Q: The target is a Cro/CI family transcriptional regulator from Burkholderia, possibly just one domain of it: MNKLLAFINGMAVAARANFCARIGASEGYLRKAISVGHNLGAGLCVRIERESSHEVTRRDLRPDDWQDIWPELTEQKEVA

The starting binder is an antibody Fv: VH: QVQLVQSGAEVKKPGSSVKVSCKASGGTFNNHAISWVRQAPGQGLEWMGGIYSRYGTTNYAQKFQGRVTITADESSAYMELSSLRSEDTAVYYCATLDYYSGRDGFDYWGQGTLVTVSS VL: DIQMTQSPSTLSASVGDRVTITCRASQNIEKYLAWYQQKPGKAPNLLIYKADKLFTGVPSRFSGSGSGTEFTLTISSLQPDDLATYYCQQSFFLRTFGQGTKVEVK

In silico complex, binder last:
Amino acid sequence: MNKLLAFINGMAVAARANFCARIGASEGYLRKAISVGHNLGAGLCVRIERESSHEVTRRDLRPDDWQDIWPELTEQKEVA
Amino acid sequence: QVQLVQSGAEVKKPGSSVKVSCKASGGTFNNHAISWVRQAPGQGLEWMGGIYSRYGTTNYAQKFQGRVTITADESSAYMELSSLRSEDTAVYYCATLDYYSGRDGFDYWGQGTLVTVSS
Amino acid sequence: DIQMTQSPSTLSASVGDRVTITCRASQNIEKYLAWYQQKPGKAPNLLIYKADKLFTGVPSRFSGSGSGTEFTLTISSLQPDDLATYYCQQSFFLRTFGQGTKVEVK
Repeated sequence: MNKLLAFINGMAVAARANFCARIGASEGYLRKAISVGHNLGAGLCVRIERESSHEVTRRDLRPDDWQDIWPELTEQKEVA
Repeated sequence: QVQLVQSGAEVKKPGSSVKVSCKASGGTFNNHAISWVRQAPGQGLEWMGGIYSRYGTTNYAQKFQGRVTITADESSAYMELSSLRSEDTAVYYCATLDYYSGRDGFDYWGQGTLVTVSS
Repeated sequence: DIQMTQSPSTLSASVGDRVTITCRASQNIEKYLAWYQQKPGKAPNLLIYKADKLFTGVPSRFSGSGSGTEFTLTISSLQPDDLATYYCQQSFFLRTFGQGTKVEVK
């Protein structure tokens, strides 16, 4: 979540507004979720990864449970 | 494993543009972020920007914002640098990040493309 | 921009020596730090990712440590093949390389 905060803070105001529109979430919602430590929904995490050009990944956003949500991101093929 | 083959060396005049290509050999860029990194003679590495090839979204280093354009398709990535100056003389590398790996470092690098800017 | 400063800029050591290279970030980058080796005339190769994780195929004499603002690359027993320039790179916000550390073998 700190990576997302750094990414948001590193954008110009207009770029931030455009980014938030493309991911379908307000800047205020994102900053509140970061501040209180709430997990973002899985769909929003995917959209953030896409619209940040992989600068903020699903693993960055859900460090404790990304494996349960996106098992396909595991580096090893363990189960077919 | 992706192998990266870049276009050949170029000599350009100041004020012109250059477009360097990077091709995946034996694979595609579908699940990769591709970055461009340059190195001036005798100098260190400098990240220019990157593209998430699946969606075409880009990020650029502030120094190059407005002068660099990065594009990609399934098997190739391109970097175009405009308004060239002598300081842009460098070897330009493409490098990949496999987004499935969870590594934040560049796994594979192209051989580099020398771009010389001289009058 | 997050500035990355390496020290030393140049290092000369004998085969078998323990070599330590440091990298300092201008702000907290957590563990979003990679190390690269670049041999003369060649593209860089990834050594370490996420500050302390060894990339596949990299010899075990290489190790990384640190978090936050200070990071270290260690070569436990320098080999002739380790003649190279080493770069750190942050990925916390965009990407920035350190200026490099040239390692010379005596």

Where do they meet?

A: The heavy-chain loops cover the target's Glu49 to Glu55, where a helix runs into a loop, and reach Arg59, Glu72, Leu73 and Glu75. The light-chain loops meet the target's N-terminal helix, Glu55 and Asp60. Numbering is sequential along each chain. All structures and binding changes here are computed, not measured.

Q: What does heavy-chain Thr58→Asp + light-chain Tyr32→His do?

A: Predicted binding is weaker than at the start. In CDR-L1, Tyr32 lies against the target's Lys3 and Asp60 and hydrogen-bonds to Asp60, whereas the shorter histidine keeps only Lys3. In CDR-H2, Asp58 gains a backbone hydrogen bond to target Ser53, but neighbouring bonds disappear. Either substitution could be responsible.

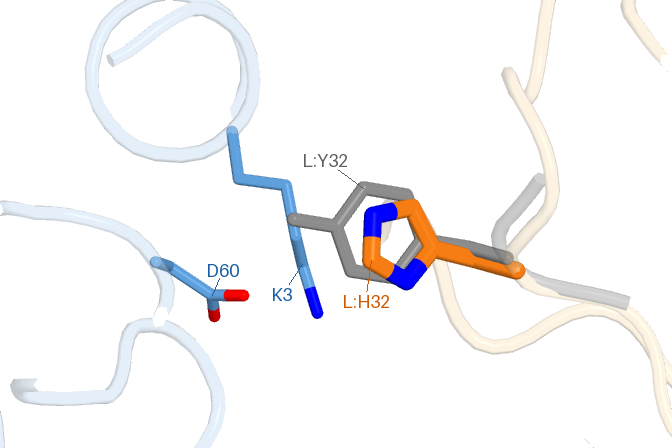
Light-chain Tyr32→His near Lys3 and Asp60, with the old side chain gray, the new one orange and target residues blue. In every panel, a dashed line is a polar contact in that particular model; the text goes by what most predictions agree on, which may be fewer bonds.

Q: And light-chain Glu30→Gly?

A: It gives a predicted loss. This CDR-L1 glutamate hydrogen-bonds to the target's Asn2, and glycine has no side chain to take over. Some heavy-chain packing goes too, suggesting that the bond helps seat the whole Fv.

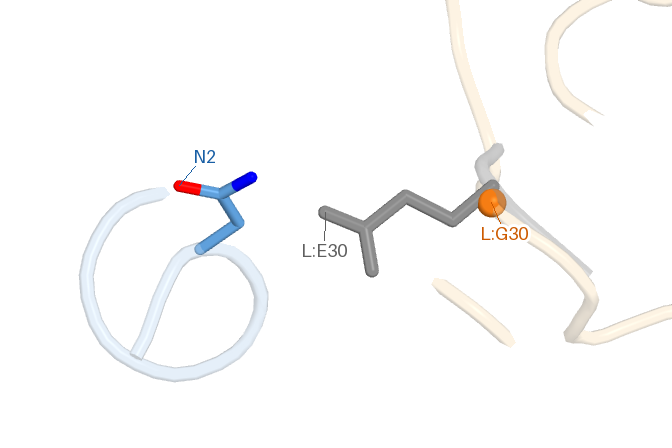
Light-chain Glu30→Gly beside the target's Asn2.

Q: How about heavy-chain Thr58→Val + light-chain Phe92→Glu?

A: This design is expected to be a far weaker binder, and its placement is too uncertain to read contacts from. Thr58 only grazes target Ser53, while Phe92 in CDR-L3 rests on the target's Asn2, Lys3 and Ala6. Trading that ring for a charge is the likelier cause, though unproven.

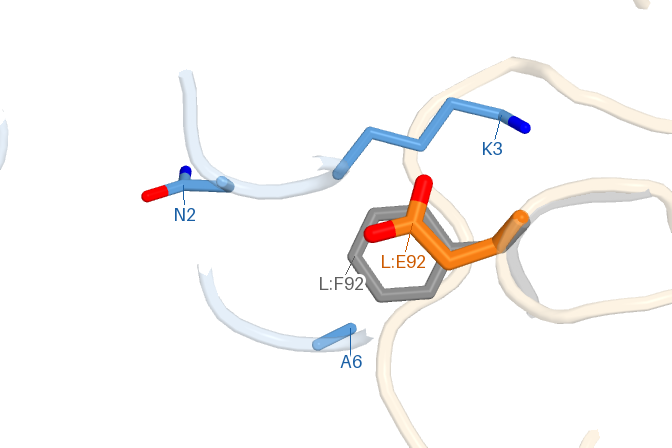
Light-chain Phe92→Glu laid onto the earlier design's pose, with the target's Asn2, Lys3 and Ala6.

Q: What comes of heavy-chain Thr57→Gly?

A: Predicted binding is essentially unchanged, so the starting design remains the current lead. Thr57 in CDR-H2 hydrogen-bonds to the target's Arg50 backbone and Ser53, while glycine merely brushes Ser53. New hydrogen bonds from heavy-chain Asn59 and light-chain Phe92 may compensate.

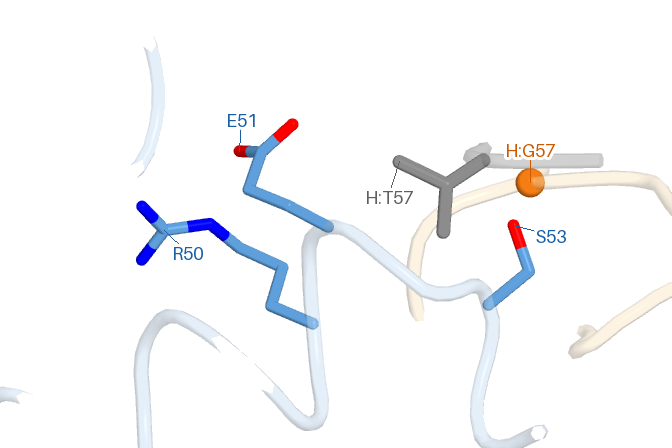
Heavy-chain Thr57→Gly with the target's Arg50, Glu51 and Ser53.

Q: And heavy-chain Tyr52→Trp + Ser53→Pro?

A: That brings a predicted gain and becomes the current lead. In CDR-H2, tryptophan gives up tyrosine's hydrogen bond to target Glu49 but still covers Glu49, Arg50, Ser53 and His54, perhaps more fully with its larger ring. Heavy-chain position 53 makes no lasting contact either way, though proline may stiffen the loop. Heavy-chain Leu97 now reaches target His54, while Arg103 loses its salt bridge to target Glu75. This design cannot divide the credit.

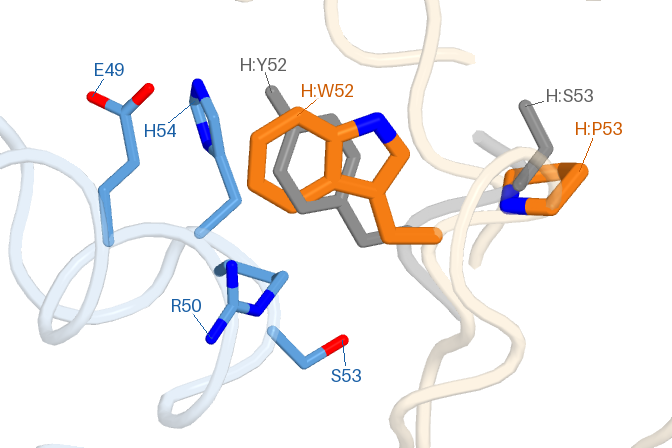
Heavy-chain Tyr52→Trp + Ser53→Pro with the target's Glu49, Arg50, Ser53 and His54.

Q: On that lead, what does heavy-chain Asn59→Leu + light-chain Leu94→Val do?

A: It weakens predicted binding. In CDR-H2, leucine adds contact with target Phe7 but cannot make asparagine's hydrogen bond to the target's Ser52 backbone. In CDR-L3, the shorter valine hardly reaches target Glu55, which Leu94 lies against. The added nonpolar contact apparently does not cover these losses.

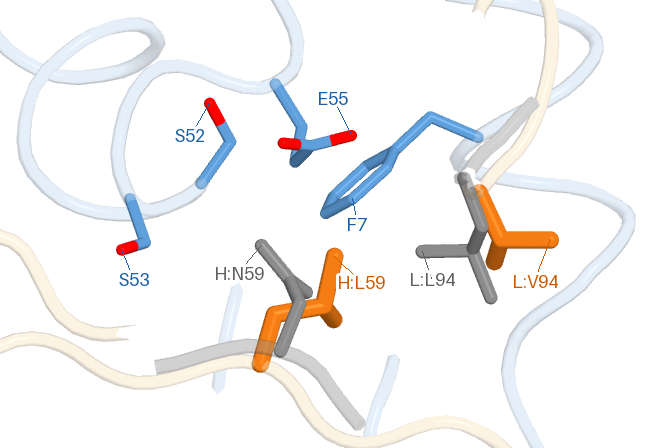
Heavy-chain Asn59→Leu + light-chain Leu94→Val with the target's Phe7, Ser52, Ser53 and Glu55.

Q: What about light-chain Ser91→Asp + Arg95→Leu?

A: The predicted loss is large, with no reliable pose. In the current lead's CDR-L3, Ser91 makes a backbone hydrogen bond to target Lys3, and Arg95 forms a salt bridge with target Glu55. Removing that positive charge while adding a negative one nearby plausibly disfavors the glutamate.

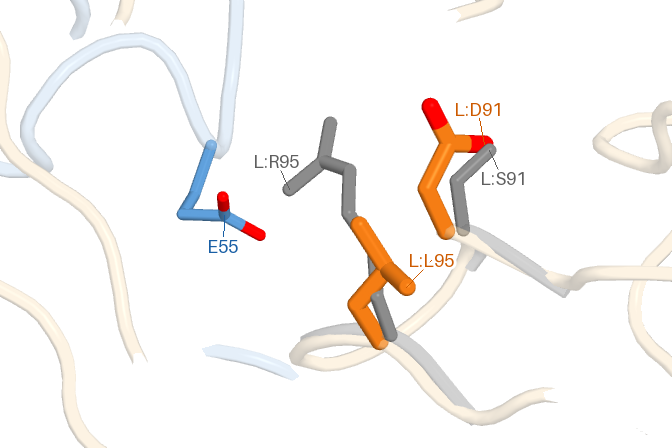
Light-chain Ser91→Asp + Arg95→Leu laid onto the earlier design's pose, with the target's Glu55.

Q: How does heavy-chain Thr57→Tyr + light-chain Phe92→Tyr fare?

A: Predicted binding is much weaker, and the complex cannot be placed with confidence. A ring at position 57 may crowd the target's Arg50 and Ser53, where small residues fit. The extra hydroxyl at 92 may also sit poorly against the target's N-terminal helix. The two effects cannot be separated.

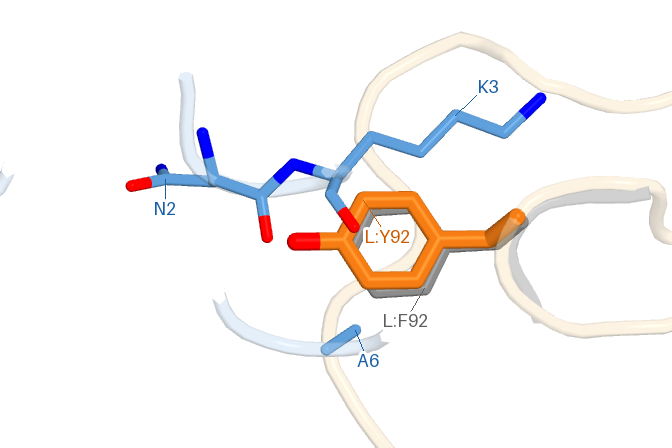
Light-chain Phe92→Tyr with the target's Asn2, Lys3 and Ala6.

Q: And heavy-chain Trp52→Arg + light-chain Glu30→Lys?

A: A far weaker binder is expected, without a trustworthy pose. Arginine replaces a broad ring with a positive charge near target Arg50. Lysine reverses the charge of the residue bonded to target Asn2, next to Lys3. Lost contacts and repulsion could both contribute.

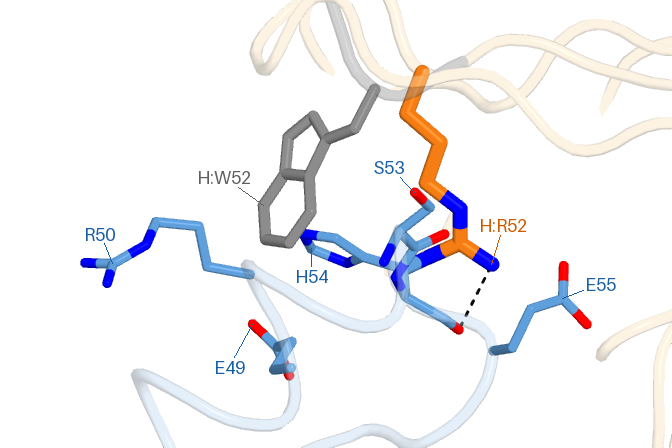
Heavy-chain Trp52→Arg with the target's Glu49, Arg50, Ser53, His54 and Glu55.

Q: What happens with heavy-chain Tyr100→Arg + light-chain Ser91→Trp?

A: The result is a predicted loss. Both positions keep their backbone hydrogen bonds, to target Arg59 and Lys3 respectively. In CDR-H3, arginine retains tyrosine's contact with target Leu73 but exchanges Glu72 for Gln76. Light-chain Arg95 now sits near target Lys3, and those like charges may be part of the cost.

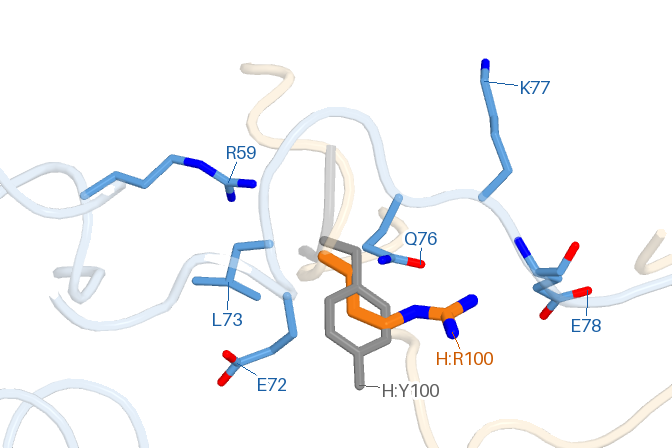
Heavy-chain Tyr100→Arg with target residues including Arg59, Glu72, Leu73 and Gln76.

Q: What about heavy-chain Ala33→Val + Ile34→Val?

A: Predicted binding is stronger, making this the current lead. Neither original CDR-H1 residue holds a contact with the target. Val33 now packs against target His54, as heavy-chain Leu97 lets go of it, and heavy-chain Thr57 picks up target Glu51. Filling space beside His54 is a plausible reason, although Val34, still out of contact, could help indirectly.

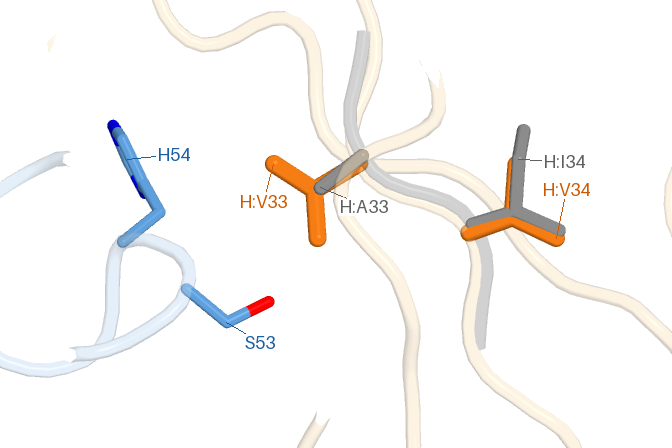
Heavy-chain Ala33→Val + Ile34→Val with the target's Ser53 and His54.

Q: What does heavy-chain Trp52→Tyr, the starting residue, do here?

A: It causes a large predicted loss. Tyrosine keeps the target's Arg50 and Ser53 but loses Glu49 and His54, and heavy-chain Tyr99 takes up Glu49 instead. Since tyrosine reaches both in the starting design, its fit seems to depend on its neighbours. With heavy-chain Pro53, Val33 and Val34 present, the predictions clearly favor tryptophan, which stays.

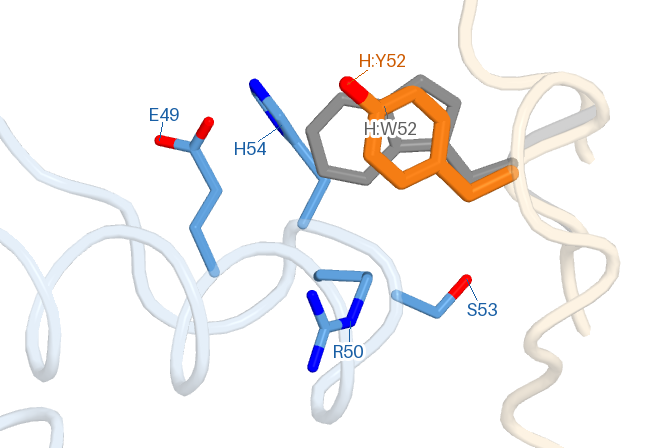
Heavy-chain Trp52→Tyr with the target's Glu49, Arg50, Ser53 and His54.

Q: And heavy-chain Tyr99→Thr?

A: This design is expected to be a stronger binder and becomes the current lead. Tyrosine in CDR-H3 only packs against target His54, while threonine also makes a backbone hydrogen bond to it. Heavy-chain Leu97 returns to His54, and light-chain Leu94 trades packing on target Glu55 for a backbone hydrogen bond. The smaller side chain probably lets the loop settle closer.

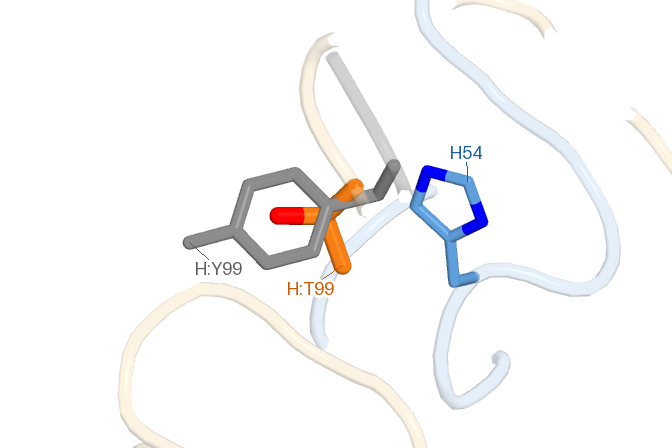
Heavy-chain Tyr99→Thr beside the target's His54.

Q: How about light-chain Tyr32→Thr + Leu94→Asn?

A: Predicted binding is far weaker. Neither new residue keeps a steady contact, so Tyr32's hold on target Lys3 and Asp60 goes, along with Leu94's bond to target Glu55. Heavy-chain Asn59 and Leu97 lose contacts too. Threonine is probably too short to replace the ring, but Asn94 may share the blame.

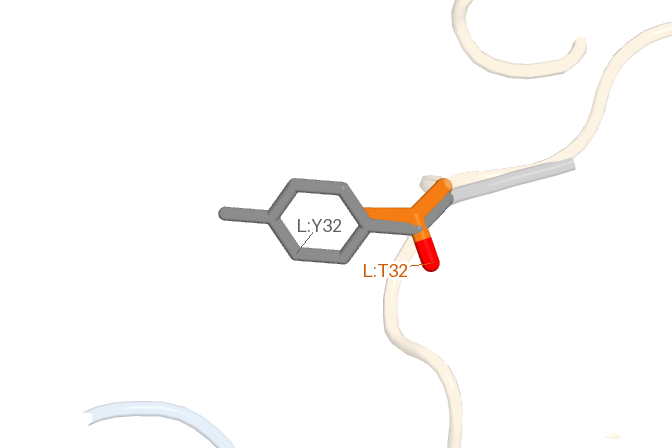
Light-chain Tyr32→Thr, with the old binder laid onto the new pose.

Q: What does heavy-chain Asp98→Ser + Gly105→Ala do?

A: Predicted binding holds about level, and the current lead stays. In CDR-H3, position 98 skims target His54 with either residue, and 105 stays out of contact. Heavy-chain Asp104 gains a salt bridge to target Lys3, and the contacts do not explain why that brings no benefit.

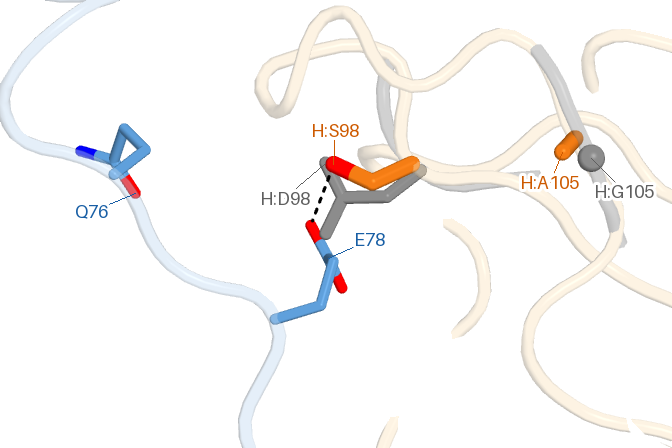
Heavy-chain Asp98→Ser + Gly105→Ala with the target's Gln76 and Glu78.

Q: Which design is best overall?

A: The one carrying heavy-chain Ala33→Val + Ile34→Val + Tyr52→Trp + Ser53→Pro + Tyr99→Thr, with the light chain unchanged. It is expected to be a far stronger binder than the start, and its interface is confidently predicted.

Its sequence is: VH: QVQLVQSGAEVKKPGSSVKVSCKASGGTFNNHVVSWVRQAPGQGLEWMGGIWPRYGTTNYAQKFQGRVTITADESSAYMELSSLRSEDTAVYYCATLDTYSGRDGFDYWGQGTLVTVSS VL: DIQMTQSPSTLSASVGDRVTITCRASQNIEKYLAWYQQKPGKAPNLLIYKADKLFTGVPSRFSGSGSGTEFTLTISSLQPDDLATYYCQQSFFLRTFGQGTKVEVK

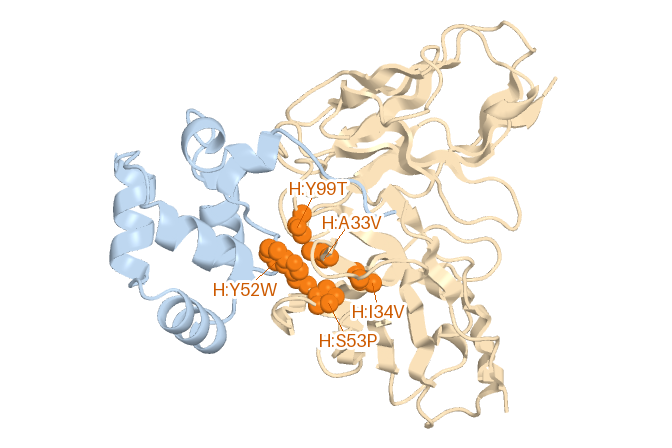
The whole final complex, with the target pale blue, the binder pale orange and side chains that differ from the start as orange spheres.

Q: What does this target want from a binder?

A: The predictions favor close packing around the target's His54: a broad tryptophan at heavy-chain 52 spanning Glu49 to His54, compact Val33 and Thr99, and Leu97 alongside. Heavy-chain Asn59 supplies a polar bond to the target's Ser52 backbone, Tyr100 meets target Arg59 and Leu73, and position 57 accepts threonine or glycine.

On the light chain they favor the starting residues: Glu30 bonding to target Asn2, Tyr32 reaching Lys3 and Asp60, Phe92 and Phe93 on the N-terminal helix, and Leu94 and the positive Arg95 at Glu55.

They disfavor glycine at light-chain 30 and, in the final surroundings, tyrosine at heavy-chain 52. On the less certain evidence of paired substitutions, they also argue against shrinking light-chain Tyr32, replacing light-chain Phe92 or Arg95, adding bulk at heavy-chain 57, and bringing positive charge near the target's Lys3 or Arg50.